# Substitutions in a nanobody aimed at a DUF2442 protein

The target is a DUF2442 domain-containing protein from a Chloroflexota bacterium.

Target sequence: MPVSVNILFGKVWVTLDDQRVIGLPLDAFPWLEHATPEQQRNYQASPISIYWPDLEDGIDMEYFTGEWALDRD

Starting nanobody, numbered sequentially along the chain: QVQLQESGGGLVQPGGSLRLSCAASGLTSSIIFMSWYRQAPGKERELVATTVAANGETQYADSVKGRFTISRDNAKNTVSLQMNSLKPEDTAVYYCNLIVLRGRGNESYWGQGTQVTVSS

Here is the predicted structure of the unmutated complex.
């Protein structure tokens, strides 16, 4: 579902294949906020998460959908 | 193939107004962000305003809040920047920027720039 990730204006934005653009506050992810712009651009997107290999951390897609506290499985 | 044409720059007195326009052609994919940047002599290029194409959310640099307004004409793939209460420190080359969805990822396109000069 995620097709693009952008970090702009203090947010991490994901663009989904259904055209939604969803931003989360970057300050919720200090490991990403304090990274260099080059490190921030080096990500791997999948249907379940966005992963940053240089940072050895990621954001679950449920954070963007608003259901990270509720597991549907 | 994507081309951005900026227009509307010029010489204006302090306190005056200008409206910049950026027309996009050759687009084959959806626009994610439409933005204006500016660069004054001897300074780094700075982000002035942006709009999120899908939802219309806008952001502005603190130095232009309340004076500048970004807007989009969806029918013409045009983004505009209304600049009011202009000051000499607004003097710069203004650049249109689009971030466009491209397969798995995105691509950034820039215009050639339009000069804005605020001087008495």
């Amino acid at each position: 579902m995620p097709v693009s990730v952008n970090i702009l204006f203090g947010k991490v934005w994901v663009t989904l294949d259904d055209q939604r653009v969803i931003g989360l506050p970057l300050d919720a992810f200090p490991w990403l906020e304090h990274a260099t712009p080059e490190q921030q651009r080096n990500y791997q997107a999948s249907p379940i998460s966005i992963y940053w290999p240089d940072l050895e951390d990621g954001i679950d897609m449920e954070y963007f959908t608003g259901e990270w506290a509720l597991d549907r499985d | 193939q994507v081309q951005l044409q900026e227009s509307g720059g010029g010489l204006v007195q302090p306190g005056g107004s200008l409206r910049l326009s950026c027309a996009a052609s050759g687009l084959t994919s959806s626009i994610i962000f439409m933005s204006w940047y500016r660069q004054a002599p001897g300074k780094e290029r700075e982000l002035v305003a942006t709009t999120v194409a899908a939802n219309g959310e806008t952001q502005y640099a603190d130095s232009v809040k309340g004076r500048f307004t970004i807007s989009r004409d969806n029918a013409k793939n045009t983004v505009s920047l209304q600049m009011n209460s202009l000051k000499p420190e607004d003097t710069a080359v203004y650049y249109c920027n689009l971030i466009v969805l491209r397969g798995r990822g995105n691509e950034s396109y820039w215009g050639q720039g339009t000069q804005v000069t605020v001087s008495s």

The structures and binding effects described here, however plausible, are computed rather than measured.

## 1. F33W

The binder's F33 sits in CDR1, with contacts unknown because the starting design has no reliable placement on the target. Which direction does predicted binding move with F33W?

Result: Downward. The variant is no easier to place, so contacts cannot explain why the larger ring does worse.

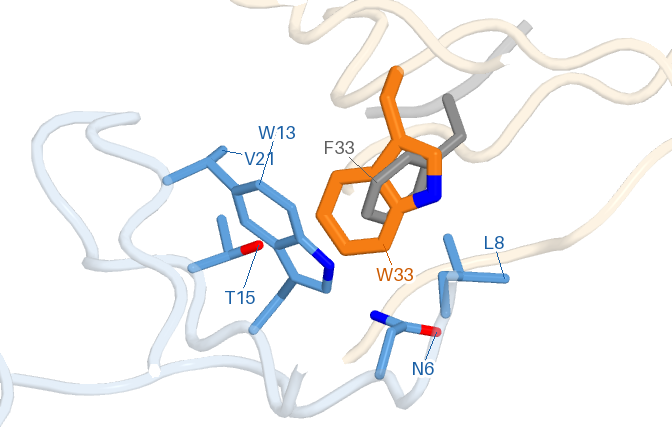
F33W near target N6, L8, W13 and V21, with the old side chain gray, the new one orange and target residues blue. The close-ups each come from a single predicted structure, whose polar contacts are dashed; some don't hold up in repeat predictions, and the text doesn't count them.

## 2. N106Q

The binder's N106, in CDR3, also has no known partners. How is predicted binding affected by N106Q?

Result: It isn't, really. Lengthening the neutral amide leaves the placement uncertain, and the starting design remains the current lead.

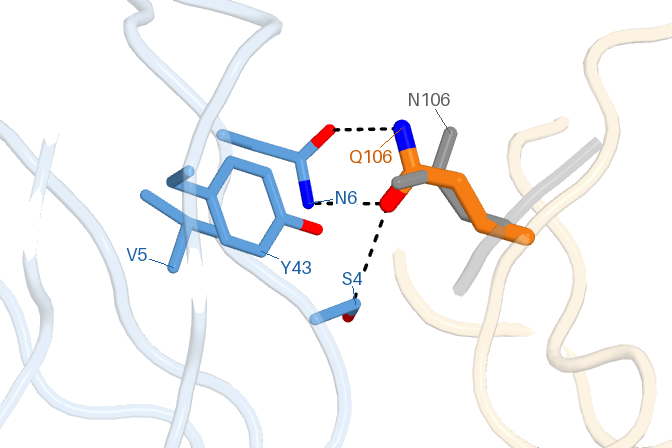
N106Q with target S4, V5, N6 and Y43.

## 3. F33Y+E57R+I99V

This variant adds a hydroxyl in CDR1, reverses a charge in CDR2 and trims a side chain in CDR3, all at positions without established contacts. How would it fare relative to the current lead?

Result: Likely worse. No dependable binding mode emerges, and the substitutions cannot be judged separately.

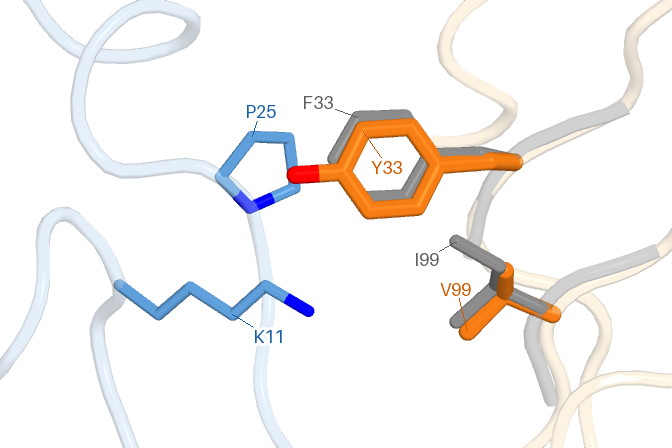
F33Y and I99V with target K11 and P25, the old binder overlaid on the new pose.

## 4. I32L+I99L

Isoleucines in CDR1 and CDR3, their contacts unknown, become leucines of the same size but different branching. Does I32L+I99L hurt predicted binding?

Result: Yes, it does. Side-chain shape may matter at either position, but the model is too uncertain to show how.

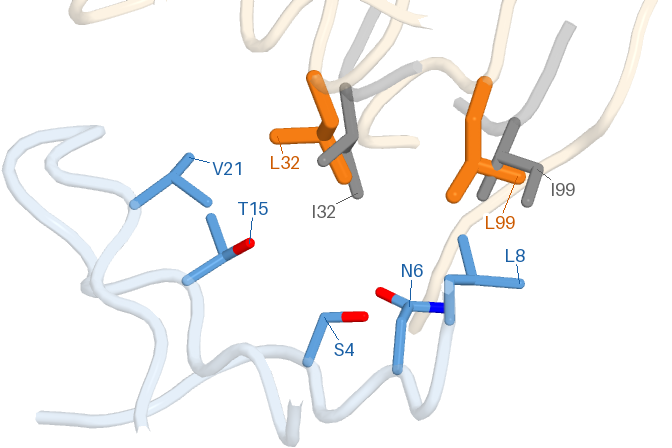
I32L and I99L with target S4, N6, L8, T15 and V21.

## 5. F33L+N55D+Q59S

Here CDR1 loses an aromatic ring, while CDR2 gains an acid and has a glutamine shortened. None of the old residues has known partners. Does this weaken the predicted interaction?

Result: Yes, it weakens it. The placement stays unresolved and offers no explanation.

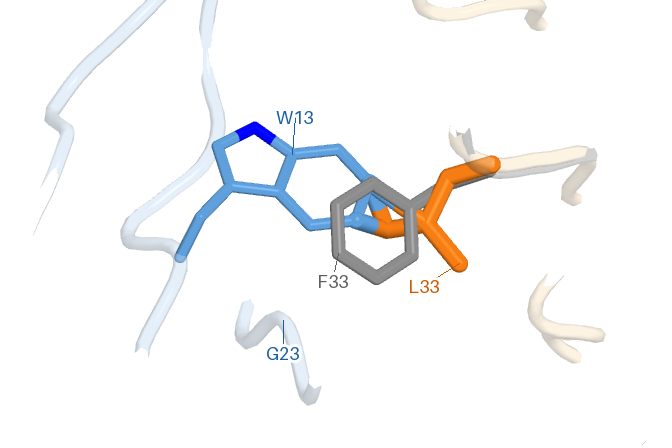
F33L with target W13 and G23, the old binder overlaid on the new pose.

## 6. N106D

The binder's N106, still without defined contacts, trades its amide for an acid of similar size. Which direction does predicted binding move with N106D?

Result: Upward, and this variant becomes the current lead. The binder now settles into a credible position, with D106 hydrogen bonding to S4 and N6 on a target strand. Since neither asparagine nor glutamine achieves this, a charged hydrogen-bond acceptor probably suits these polar partners better than a neutral amide.

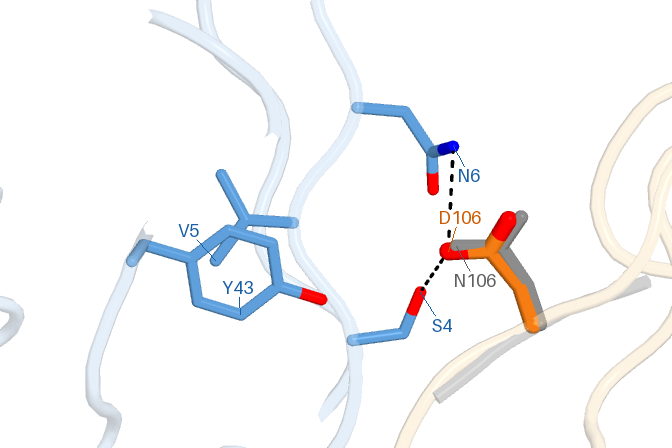
N106D with target S4, V5, N6 and Y43.

## 7. F33M+T50S+D106S

In the current lead, F33 rests against target N6, L8, W13 and V21, T50 in CDR2 meets target F9, and D106 bonds to target S4 and N6. How is predicted binding affected by F33M+T50S+D106S?

Result: Very negatively. The model can no longer place the binder reliably. Losing the ring over a largely hydrophobic patch or the newly gained carboxylate could each contribute, as could the smaller residue at 50.

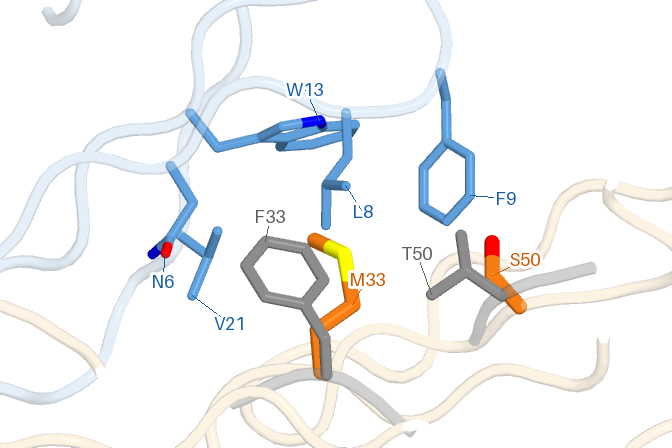
F33M and T50S with target N6, L8, F9, W13 and V21.

## 8. T50M+Q59H

The CDR2 residues T50 and Q59 both lean on F9, in a target loop. Were the binder to carry T50M+Q59H, how would it fare against the current lead?

Result: Likely far better, and both substitutions are carried forward. M50 reaches target L8, F9 and W13, while H59 lies against target F9 and W13. A long, flexible, nonpolar side chain and a flat ring plausibly cover this aromatic patch more fully, though this variant cannot divide the credit.

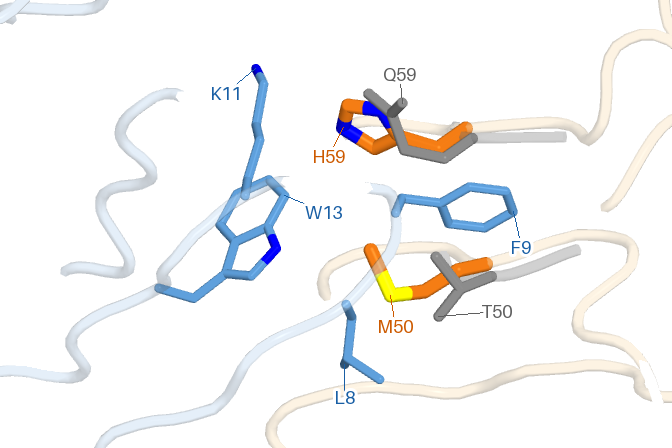
T50M and Q59H with target L8, F9, K11 and W13.

## 9. I32K+M50F+G105F

The binder's I32 touches target V21, and M50 covers target L8, F9 and W13. In CDR3, G105 makes a backbone-to-backbone hydrogen bond with target V3. Does I32K+M50F+G105F hurt predicted binding?

Result: Yes, badly, and the binding mode becomes uncertain. A charge beside a valine, a rigid ring replacing methionine and added bulk at a close backbone contact are all possible causes.

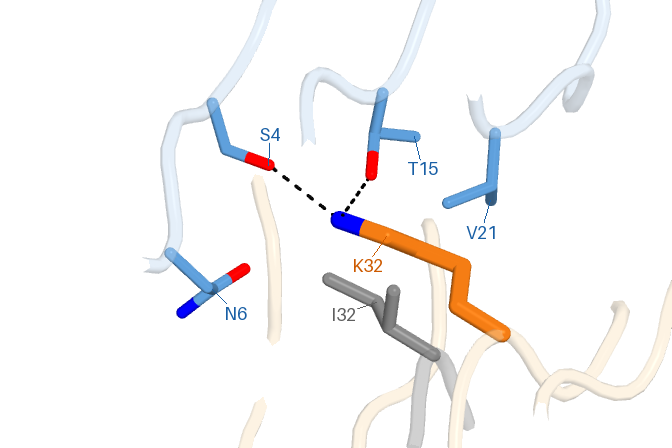
I32K with target S4, N6, T15 and V21.

## 10. I99F+D106N

The binder's I99 only grazes target N6 and L8, while D106 hydrogen bonds to target S4 and N6. Does I99F+D106N weaken the predicted interaction?

Result: Yes, greatly. The placement is unreliable again, as it was in earlier designs with N106. Undoing a helpful substitution probably matters, and the larger F99 may add crowding.

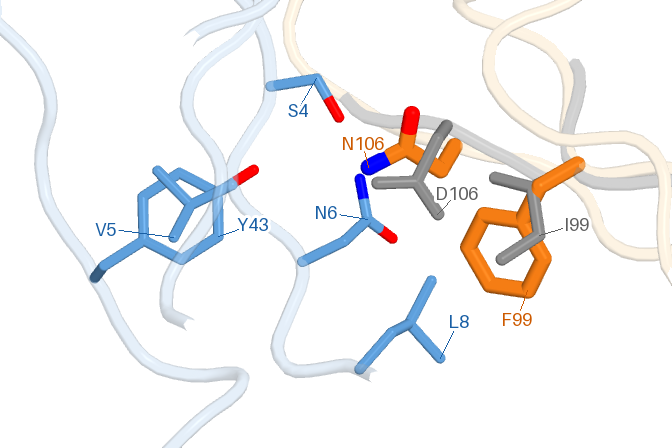
D106N and I99F with target S4, V5, N6, L8 and Y43, the variant overlaid on the earlier design's pose.

## 11. S30P+G103Q+R104Y

S30 in CDR1 has no consistent partner. In CDR3, G103 brushes target V3, and R104 brushes target M1, V3 and A45. Which direction does predicted binding move with S30P+G103Q+R104Y?

Result: Upward, making this the current lead. P30 sits against target Q19, while Q103 and Y104 only skim target V3. Elsewhere, the binder's L101 gains contact with target T15, and D106 nestles against target S4. The loops may be better seated, but no single substitution can claim the gain.

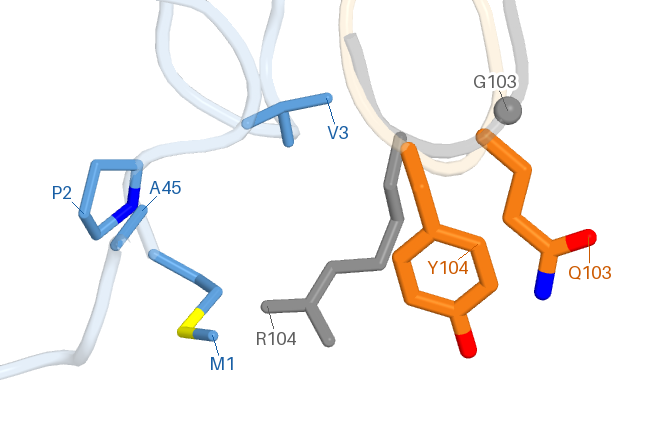
R104Y and G103Q with target M1, P2, V3 and A45.

## 12. I32P+L101S+D106I

The binder's I32 lies against target T15 and V21, L101 against target V3 and T15, and D106 bonds to target S4 and N6. How is predicted binding affected by I32P+L101S+D106I?

Result: Very negatively, with no trustworthy placement left. Serine offers little nonpolar surface, isoleucine's side chain cannot hydrogen bond, and proline may reshape CDR1. Any of these could contribute.

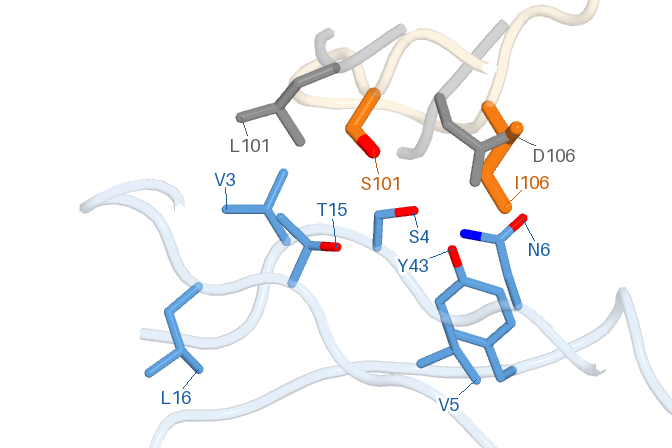
L101S and D106I with target V3, S4, V5, N6, T15 and Y43, the variant overlaid on the earlier design's pose.

## 13. Y104R+G105N

The binder's Y104 lightly touches target V3, and G105 bonds to that residue's backbone. Were the binder to carry Y104R+G105N, how would it fare against the current lead?

Result: Likely far worse. R104 finds no stable partner, and N105 loses the backbone bond, merely brushing target R41 and Y43. The binder's I32 and L101 also leave target T15, and its framework residue L47 leaves target L8. An earlier lead tolerates R104, so suspicion falls more on replacing the glycine.

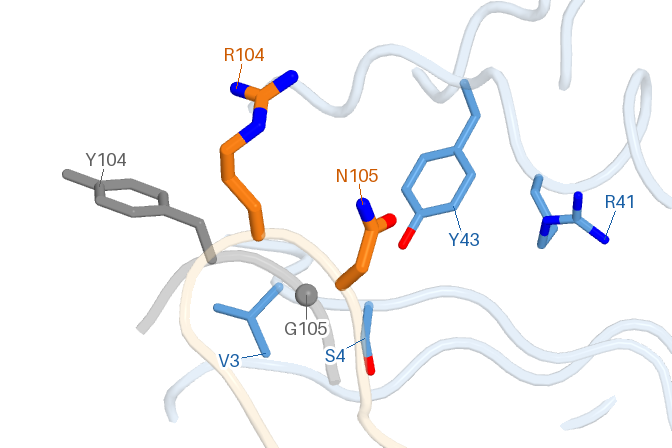
G105N and Y104R with target V3, S4, R41 and Y43.

## 14. M50F+E57Q+G105M

M50 covers target L8, F9 and W13. E57 in CDR2 forms a salt bridge with target K11 and rests on target W13, while G105 bonds to target V3. Does M50F+E57Q+G105M hurt predicted binding?

Result: Yes, severely, and the binder has no clear placement. Neutral glutamine cannot keep the salt bridge, but with the methionine and glycine also replaced, its share of the loss is unknown.

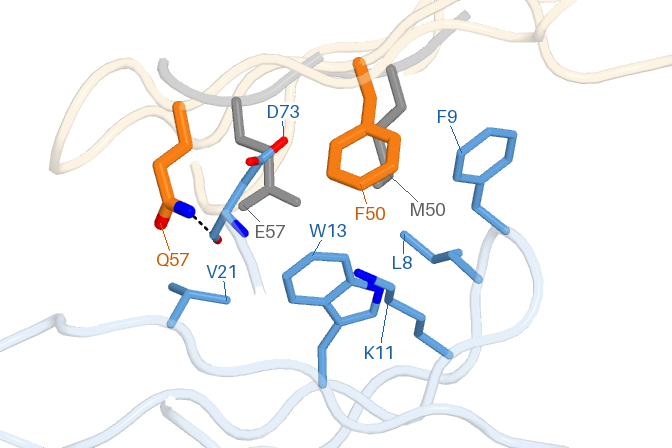
M50F and E57Q with target L8, F9, K11, W13, V21 and D73.

## 15. M50T+Q103G

Both positions return to their starting residues. M50 spans target L8, F9 and W13, whereas Q103 just reaches target V3. Does M50T+Q103G weaken the predicted interaction?

Result: Yes, by a wide margin. T50 retains only target F9, and G103 still skims target V3. The binder's H59 loses a contact with target K11, and D106 fits less snugly against target S4. A new hydrogen bond from Y104 to the backbone of target A45 apparently cannot compensate.

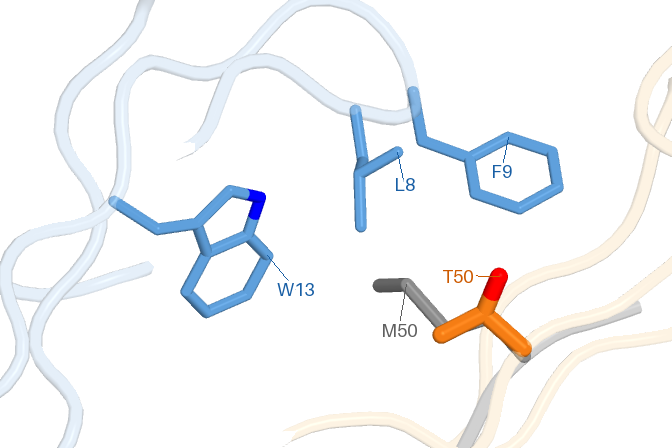
M50T with target L8, F9 and W13.

## 16. M50T

This time only the binder's M50, against target L8, F9 and W13, is replaced. Which direction does predicted binding move with M50T?

Result: Downward. T50 again touches only target F9, supporting the idea that methionine helps by reaching target L8 and W13. The drop is milder than with M50T+Q103G, which suggests that Q103 contributes too, although its faint contact does not explain how.

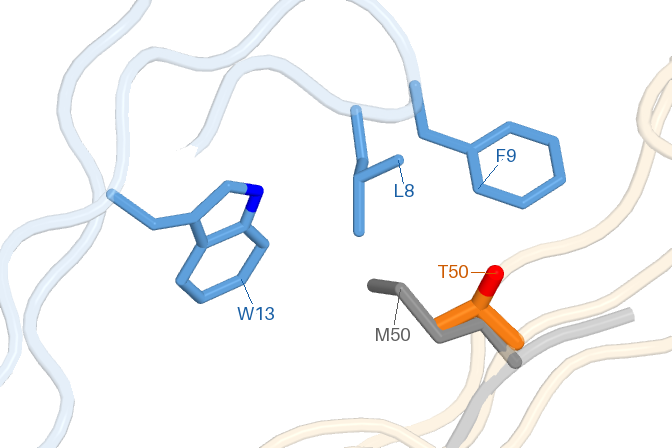
M50T with target L8, F9 and W13.

## 17. G105L

The binder's G105 pairs its backbone with that of target V3. How is predicted binding affected by G105L?

Result: Very negatively. L105 has no lasting contact with the target, and the neighboring D106 loses its close fit against target S4. Glycine probably permits a tight approach or backbone shape that larger residues cannot match, consistent with the losses in variants carrying F, N or M here.

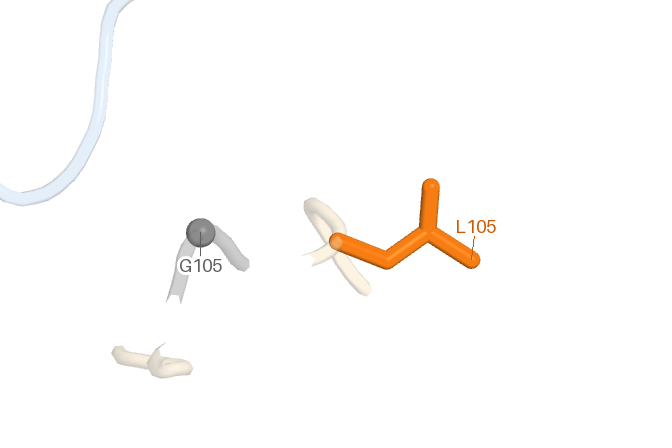
G105L, with the old binder overlaid on the new pose and no target residue close enough to draw.

## 18. E57N+G105I+D106E

The binder's E57 pairs with target K11 and touches target W13, G105 bonds to target V3, and D106 bonds to target S4 and N6. Were the binder to carry E57N+G105I+D106E, how would it fare against the current lead?

Result: Likely far worse, with the placement again unresolved. Replacing the glycine could be enough, so this says little about the lost charge at 57 or the longer acid at 106.

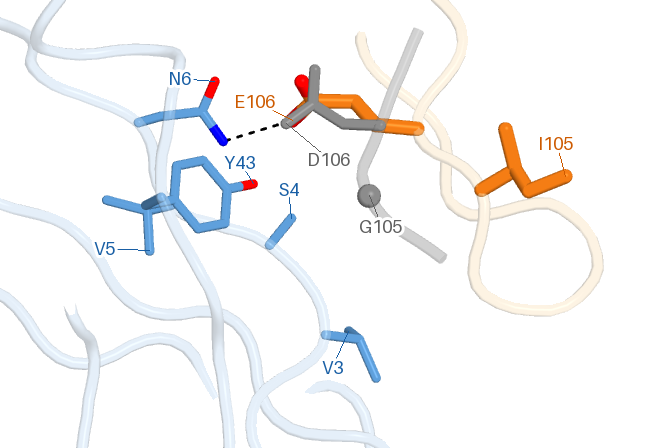
D106E and G105I with target V3, S4, V5, N6 and Y43.

## The best design and what this target favors

The best design is variant 11, which carries S30P+T50M+Q59H+G103Q+R104Y+N106D. It is predicted to bind far better than the start, with moderate confidence in the modelled interface.

Final sequence: QVQLQESGGGLVQPGGSLRLSCAASGLTSPIIFMSWYRQAPGKERELVAMTVAANGETHYADSVKGRFTISRDNAKNTVSLQMNSLKPEDTAVYYCNLIVLRQYGDESYWGQGTQVTVSS

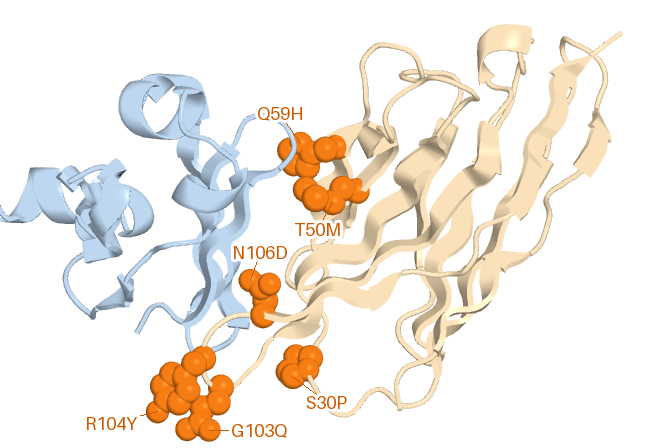
The whole final complex, with the target pale blue, the binder pale orange and side chains that differ from the start as orange spheres.

Along the target strand bearing V3, S4 and N6, the predictions favor glycine at binder position 105 for the backbone hydrogen bond and aspartate at 106 for the polar partners. Both preferences are supported by single substitutions.

Over target L8, F9, W13 and V21, they favor hydrophobic coverage: phenylalanine at binder position 33 and a long, flexible methionine at 50, flanked by L47, V52 and H59. The binder's I32 and L101 add nonpolar contact around target T15, P30 meets target Q19, and the acidic E57 complements target K11. These supporting roles rest on modelled contacts and, at most, combined substitutions.

The predictions argue most directly against bulk at binder position 105, a neutral amide at 106 and a short threonine at 50. With less certainty, they also discourage replacing F33, removing the charge at 57 or returning Q103 to glycine.